# A nanobody against the Lcl C-terminal domain

The surface this nanobody covers is made of several strands, a neighbouring helix and the loops around them. It belongs to a bacterial Lcl C-terminal domain-containing protein, of which the sequence here may be a single domain. Every structure and effect described is computed, and none rests on measured binding.

Target: MSARFTVRKDILVLDKETGLMWQRGASSDRMMWPEGFAYVERLNQEAWGGFDDWRYPTQEELATLLTAEESRETGLYIDPVFGDQRCCWSSTEAEHHRAVYADFYYGDLYVVEQKYANYFVRAVRNA

Starting nanobody: EVQLVESGGGLVQAGGSLRLSCAASGFTSDIYGMGWYRQAPGKQRVVVASILTGSFTYYANSVKGRFTISRDNAKNTVYLQMNSLKPEDTAVYYCARSLGWRLSIVESWGQGTQVTVSS

Predicted structure:
Amino acid sequence: MSARFTVRKDILVLDKETGLMWQRGASSDRMMWPEGFAYVERLNQEAWGGFDDWRYPTQEELATLLTAEESRETGLYIDPVFGDQRCCWSSTEAEHHRAVYADFYYGDLYVVEQKYANYFVRAVRNA
Amino acid sequence: EVQLVESGGGLVQAGGSLRLSCAASGFTSDIYGMGWYRQAPGKQRVVVASILTGSFTYYANSVKGRFTISRDNAKNTVYLQMNSLKPEDTAVYYCARSLGWRLSIVESWGQGTQVTVSS
Repeated sequence: MSARFTVRKDILVLDKETGLMWQRGASSDRMMWPEGFAYVERLNQEAWGGFDDWRYPTQEELATLLTAEESRETGLYIDPVFGDQRCCWSSTEAEHHRAVYADFYYGDLYVVEQKYANYFVRAVRNA
Repeated sequence: EVQLVESGGGLVQAGGSLRLSCAASGFTSDIYGMGWYRQAPGKQRVVVASILTGSFTYYANSVKGRFTISRDNAKNTVYLQMNSLKPEDTAVYYCARSLGWRLSIVESWGQGTQVTVSS
């Protein structure tokens, strides 16, 4: 049972399966979908965690965090090494001003109208 | 009215292949997850494969590398290509439409098509 995730500097998670590095937590506040781009830009301007190549994750990237079974510790379909944010935006847009998000309570990806919801953003980068 | 009609099931020897089809009508949006569940005798219905917006696919571990899901938007049809079939793949296969990518909330079911894999 190898550890898939390695915590770095208490705020970063390296995913050894995908070669991606994630924020361990996420944004401090929920935001509308378009605001996620500015959030990621700010992380890069500040060199958050020592890096300036953060990205707003795609649906494909965000899907790699969904587990097959919920964690007994948290009740969420994400490894408990991560923060307990329930819903996180992806950068993936759909028809009719909608966007894809992950809901870790239900363990799936859904589509919602961009102006209807406020969710967290957990930024990602190539490790 | 949403309708899902499966076809392509049948009897096949182990190691063989089948291609299931699910013709959909009553919607054409790519905001739904579409895919396949299967139910073996005496067991719960479980997800096999799904496809969401574009070509974003999901596979159960037991079928990865053997099954391929695809979509033909012109025909409004979802396909499941099943290769290297094993006796444990024997089940009724159901087409499903869901709000979620992994088919977590199924809104519509097809009638099912039987797949039987003989040893």

Residues are numbered sequentially along each chain, not by an antibody scheme. At the start, the binder's CDR2 loop meets the target's helix at Gln59 and Glu60, CDR3 runs along the target strand from Gly107 to Tyr110, and CDR1 lies near target Glu95. All substitutions are in the binder, and each mutant is compared with the template, the best design so far.

## Around the three binding loops

What happens with T53A in CDR2 and G100Y in CDR3? The pair is predicted to be very harmful, and the binder can no longer be placed reliably. Ala53 lacks the hydroxyl with which Thr53 hydrogen-bonds to target Gln59, while a tyrosine may not fit where binder Gly100 skims target Asp108, Leu109 and Tyr110. Either substitution could be responsible.

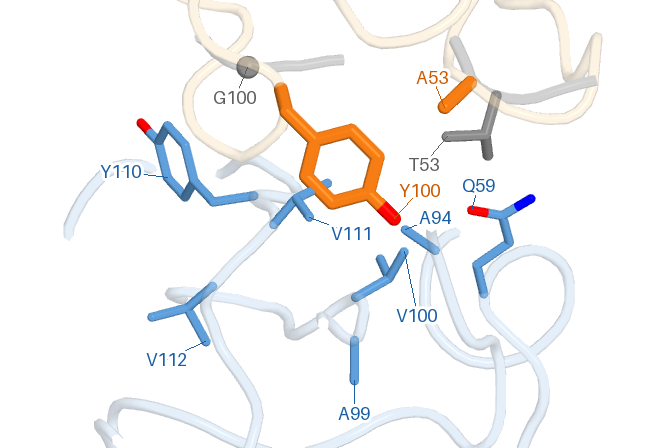
G100Y and T53A are laid onto the template's pose, with old side chains gray, new ones orange, and target residues including Gln59, Val100 and Tyr110 blue. In every panel, a dashed line is a polar contact in that particular model; the description keeps to bonds found in a majority of the models.

How do I31D in CDR1 and S104R in CDR3 fare? They are predicted to be severely harmful, leaving no dependable binding arrangement. In the template, binder Ile31 only grazes the target, but Ser104 hydrogen-bonds to target Asp108 and Tyr110. Arginine suits the aspartate's charge, yet is probably too long to reproduce these close bonds.

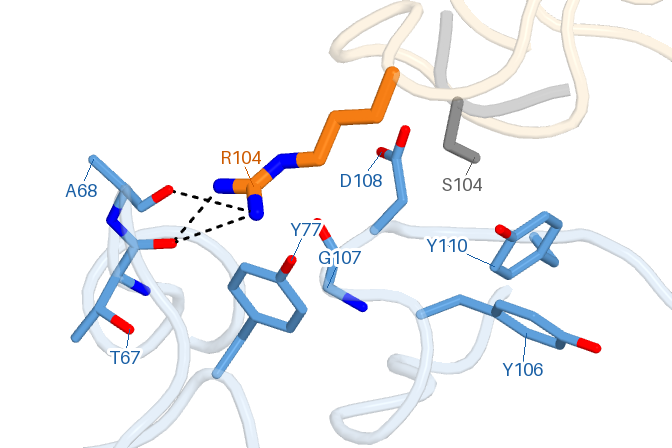
S104R is shown beside target Tyr106, Gly107, Asp108 and Tyr110.

What about D30N in CDR1, with L99D and W101F in CDR3? This combination is predicted to be very harmful, and its position on the target is uncertain. D30N removes a negative charge near target Glu95, but L99D adds one where leucine lay against target Tyr110. W101F shrinks a ring that rests on target Ala63, Leu66 and Leu109. The individual effects cannot be separated.

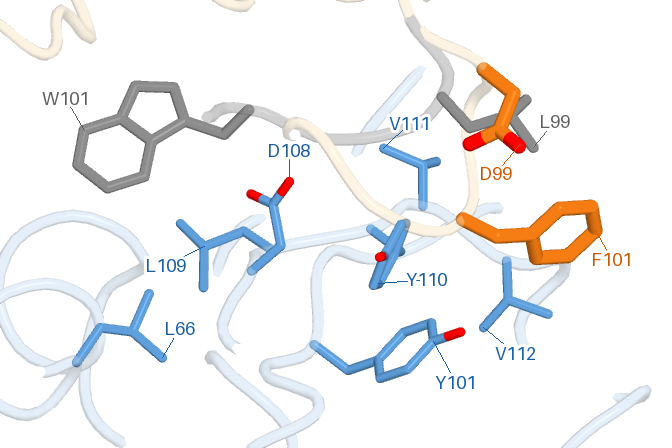
W101F and L99D are overlaid on the template's pose near target Leu66, Leu109 and Tyr110.

What does T53V do by itself in CDR2? It is predicted to be helpful, and the mutant becomes the template. Threonine's side-chain bond to target Gln59 goes, but Val53 bonds to that residue through its backbone and settles against target Ala94 and Val100. Exchanging a hydroxyl for a methyl preserves the branched shape and plausibly suits these nonpolar strand residues better.

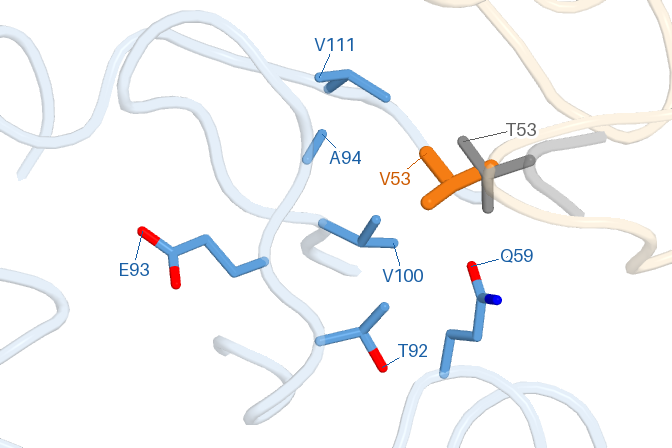
T53V appears among target Gln59, Thr92, Ala94 and Val100.

And R102Y, alone in CDR3? This substitution is predicted to be highly harmful, with no convincing complex. Binder Arg102 lies against target Asp108 and hydrogen-bonds to the backbone of target Thr67 and Gly107. Tyrosine probably cannot bridge those backbone oxygens as arginine's flexible, donor-rich side chain does.

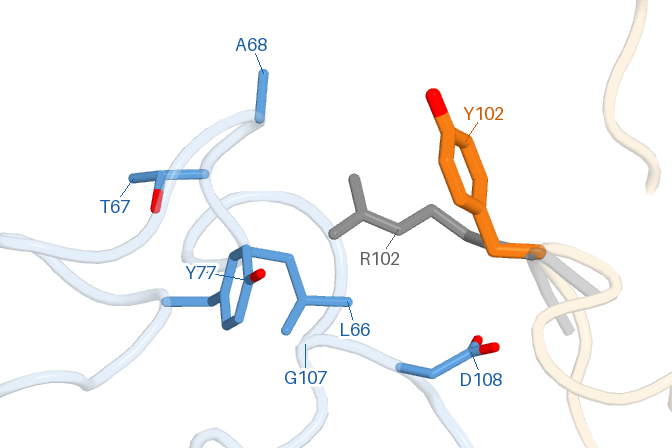
R102Y is drawn with target Thr67, Tyr77, Gly107 and Asp108.

## CDR1 at the target's His96 loop, CDR3 along the strand

What comes of combining I31N in CDR1 with L103G and I105R in CDR3? The set is predicted to be helpful, and all three are carried forward. Where binder Ile31 leaned on target Arg98, Asn31 hydrogen-bonds to target His96 and, through its own backbone, to Arg98. Binder position 103 remains marginal, Arg105 keeps contact with target Tyr110 while losing Tyr106, and binder Arg102 now reaches target Leu66. The new polar bonds are an attractive explanation, though nothing isolates them.

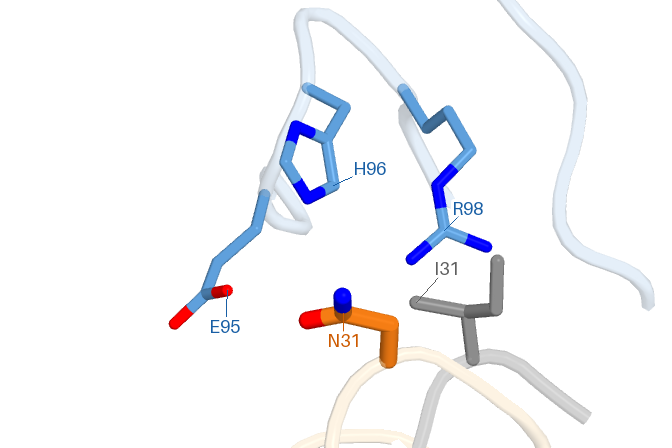
I31N faces target Glu95, His96 and Arg98.

How does this template respond to N31S in CDR1 plus L99N and W101L in CDR3? They are predicted to be harmful and are not kept. Binder Ser31 retains the hydrogen bonds, and Asn99 still meets target Tyr110. Leu101 preserves its backbone bonds but falls short of target Ala63 and Leu66, and binder Ser104 loses its backbone bond to target Asp108. Binder Tyr32 and Leu52 gain some packing, but the missing tryptophan ring may outweigh it.

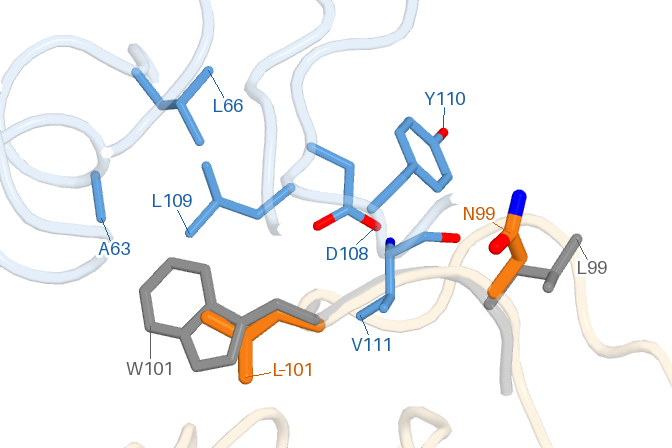
W101L and L99N are seen with target Ala63, Leu66, Leu109 and Tyr110.

What if the substitutions are instead N31D and L99G? Together they are predicted to be helpful, giving a new template. Binder Asp31 keeps the hydrogen bonds and adds packing against target Glu95, His96 and Arg98. Gly99 gives up leucine's contact with target Tyr110 and merely brushes the strand. Elsewhere, binder Tyr32 meets target Arg98, and binder Leu52 meets target Val100.

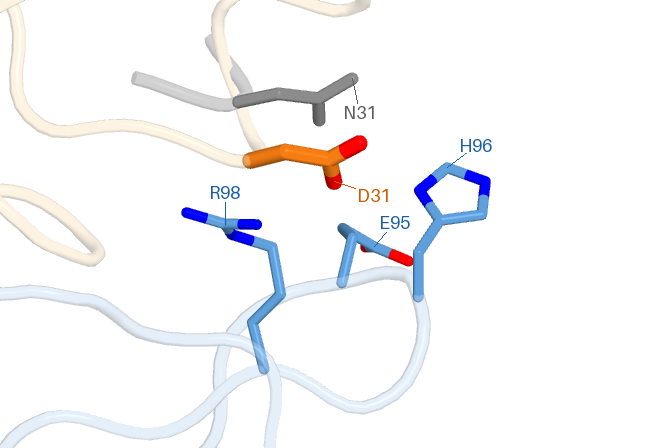
N31D sits next to target Glu95, His96 and Arg98.

What does D31N show, with Gly99 left in place? It is predicted to be harmless, making no real difference, so the template keeps Asp31. Asn31 makes the same bonds to target His96 and Arg98 and adds one to the backbone of Glu95, though it packs less widely. The charge therefore seems dispensable, which points to L99G as the source of the preceding gain. Contacts at position 99 do not explain why; perhaps glycine lets CDR3 bend more comfortably.

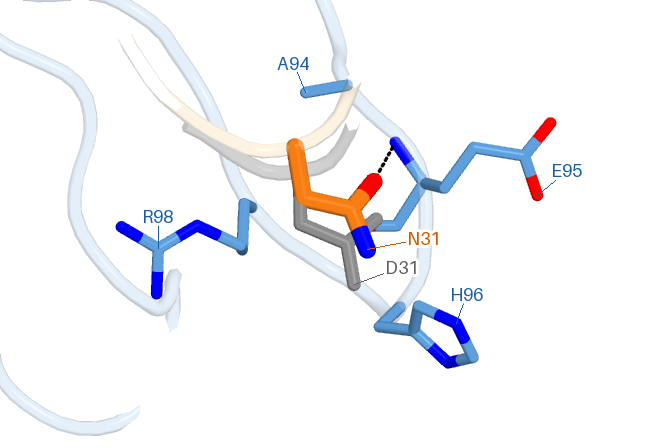
D31N is shown with target Ala94, Glu95, His96 and Arg98.

## CDR2 and CDR3 between helix and strands

What is the effect of L52F in CDR2? It is predicted to be very helpful and joins the template. Like leucine, Phe52 contacts target Val100 and Leu109, but it trades Val111 for Tyr110. A broad, flat ring probably covers this hydrophobic strand surface more fully. The gain comes even though binder Asp31, Tyr32 and Val53 lose packing against target His96, Arg98 and Thr92, respectively.

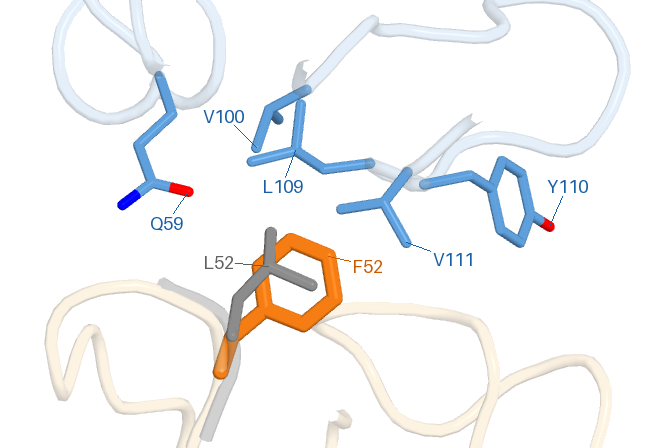
L52F lies over target Val100, Leu109, Tyr110 and Val111.

Where do F56T in CDR2 and R102Q in CDR3 lead? The prediction is that they are very harmful, with no settled placement of the binder. In the template, Phe56 spans target Gln59, Glu60 and Ala63 on the helix and Leu109 on the strand. Threonine is probably too small for that span, and glutamine offers less reach and fewer donors than binder Arg102. Both losses may matter.

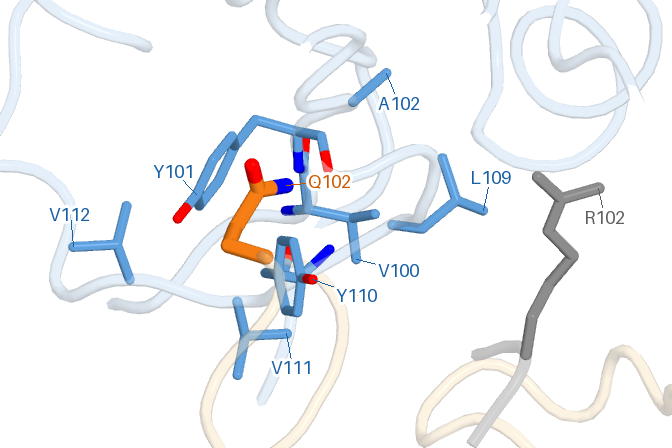
R102Q is superimposed on the template's pose, with target Val100, Leu109 and Tyr110 among the residues drawn.

How about V53L in CDR2 together with G103L in CDR3? These are predicted to be strongly harmful, and no trustworthy complex emerges. Binder Gly103 hardly meets target Asp108, and earlier templates accommodated leucine there. Suspicion thus falls on Leu53, which may be too long for valine's place against target Ala94 and Val100, although it is not tested alone.

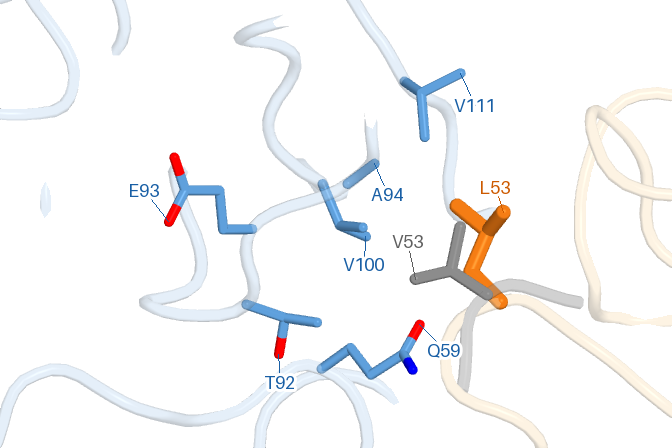
V53L is pictured with target Gln59, Thr92, Ala94 and Val100.

What follows from one substitution in each loop, G33A, F56L and S104R? The trio is predicted to be very harmful. Binder position 33 makes no lasting contact either way. Leu56 retains target Gln59 but loses Glu60, Ala63 and Leu109. Binder Arg104 rests on target Asp108 and bonds to the backbone of Gly107, giving up serine's bonds to Asp108 and Tyr110. Reduced helix coverage and lost hydrogen bonds are both plausible causes.

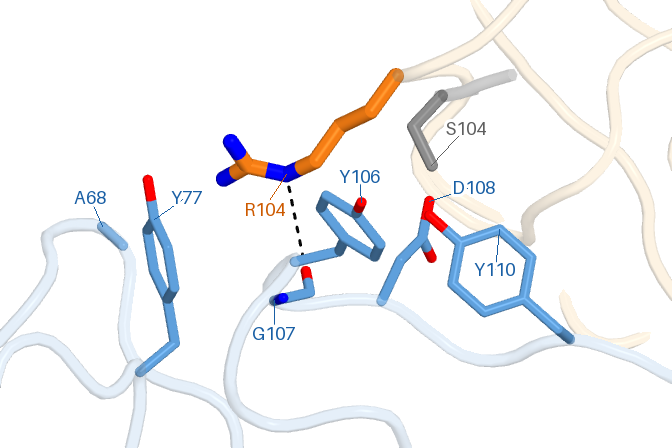
S104R appears alongside target Gly107, Asp108 and Tyr110.

What difference does a single methyl make, with G100A in CDR3? It is predicted to be severely harmful, leaving the binding mode unresolved. Binder Gly100 makes only glancing contact with target Asp108, Leu109 and Tyr110, so lost packing is an unlikely explanation. There may be no room for a side chain, or the loop may need a backbone shape that favors glycine. Either reading fits the earlier mutant containing G100Y.

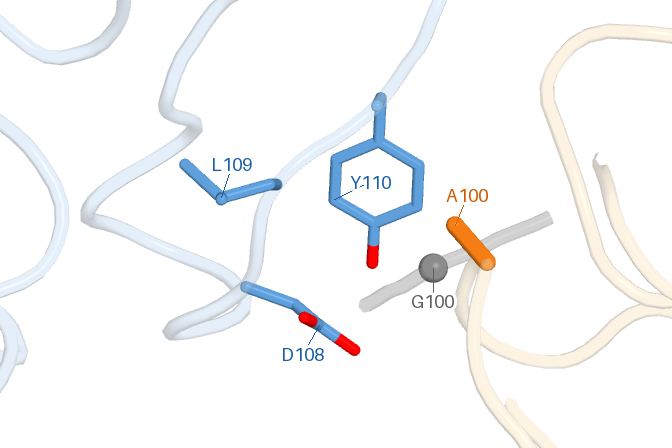
G100A is drawn against target Asp108, Leu109 and Tyr110.

How does D31K in CDR1 combine with R102V and G103N in CDR3? As a group they are predicted to be highly harmful, and the binder has no clear resting place. Valine cannot make Arg102's side-chain bonds to the backbone of target Thr67 and Gly107, echoing R102Y. Lys31 also brings positive charge near target Arg98, while the part played by binder Asn103 is unknown.

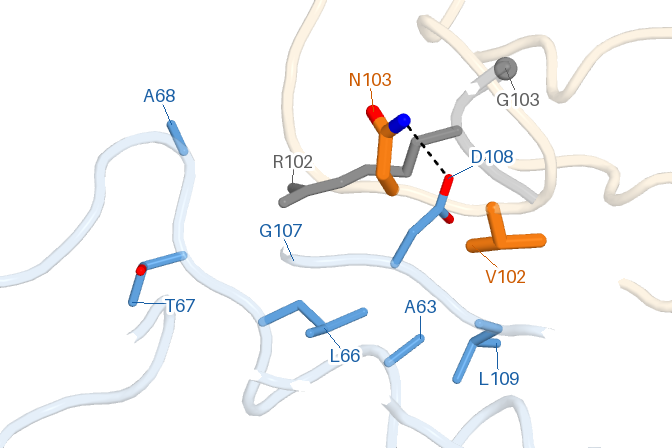
R102V and G103N are shown near target Leu66, Thr67, Gly107 and Asp108.

What results from F52L in CDR2 with W101F in CDR3? The pair is predicted to be very harmful. Leu52 returns from target Tyr110 to Val111. Binder Phe101 holds its backbone bonds and its contact with target Leu109 but, like Leu101, misses Ala63 and Leu66. Binder Phe56 also loses target Leu109, while some packing returns elsewhere. Undoing L52F could itself account for a large drop, so the cost of W101F stays uncertain.

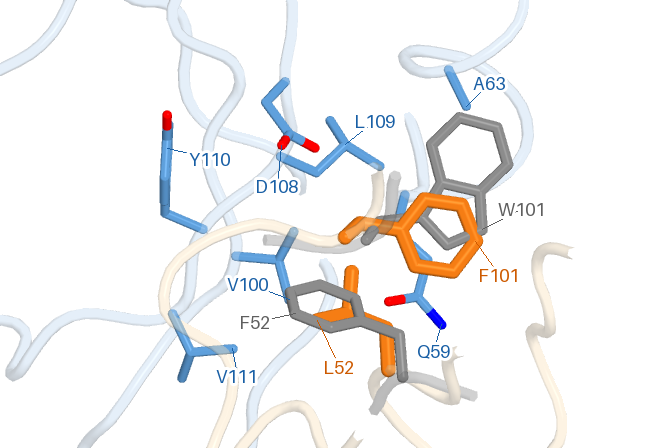
F52L and W101F are seen among target Ala63, Val100, Leu109 and Tyr110.

What do V53S in CDR2 and W101K in CDR3 bring? They are predicted to be strongly harmful, with no well-defined complex. Serine offers little nonpolar surface to target Ala94 and Val100, and lysine puts a charge where tryptophan covered target Ala63, Leu66 and Leu109. Both seem poorly matched to these hydrophobic patches.

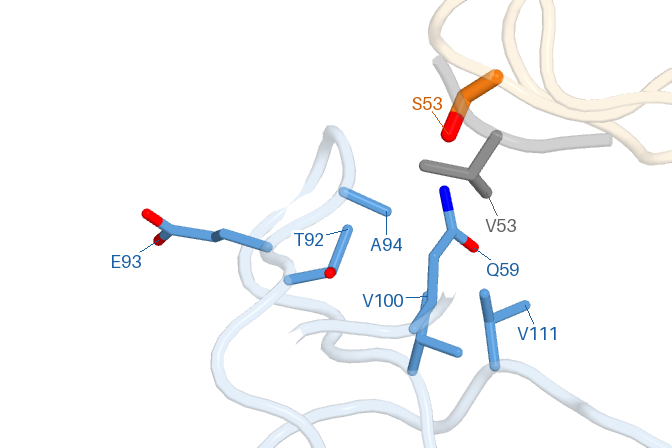
V53S is laid onto the template's pose beside target Gln59, Ala94 and Val100.

## The interface as a whole

The best design overall is the template that emerges from L52F. It differs from the start by I31D, L52F, T53V, L99G, L103G and I105R, and it is predicted to be far better, with a confidently modelled interface.

Its sequence: EVQLVESGGGLVQAGGSLRLSCAASGFTSDDYGMGWYRQAPGKQRVVVASIFVGSFTYYANSVKGRFTISRDNAKNTVYLQMNSLKPEDTAVYYCARSGGWRGSRVESWGQGTQVTVSS

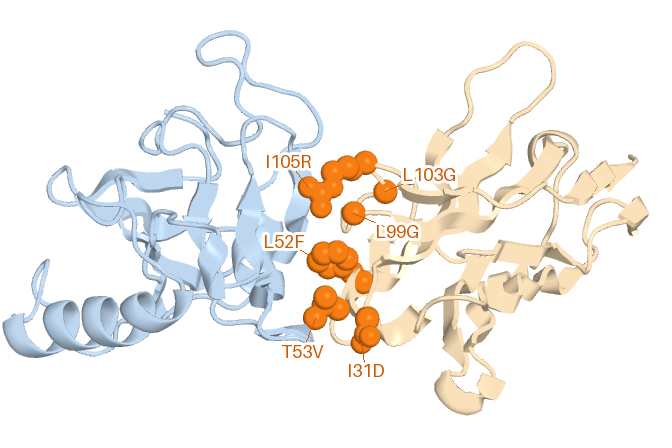
The whole final complex shows the target in pale blue and the binder in pale orange, with side chains that differ from the start as orange spheres.

So what does this target want from a binder? In CDR2, the predictions favor fitted nonpolar side chains: phenylalanine at 52 over target Val100, Leu109 and Tyr110, and compact valine at 53 against target Ala94 and Val100. In CDR3, they favor glycine at 100 and arginine at 102, which reaches the target's backbone. Single substitutions support each of these choices.

With less certainty, since the evidence comes from combined substitutions, they favor large aromatics at binder positions 56 and 101 to span helix and strand, and a small hydroxyl at 104 for target Asp108 and Tyr110. Glycine appears to suit binder position 99, and aspartate or asparagine serves about equally at 31, beside target His96. The predictions argue against adding a side chain at 100 or replacing Arg102, and more tentatively against lengthening 53 or 104, or making 56 and 101 smaller or polar.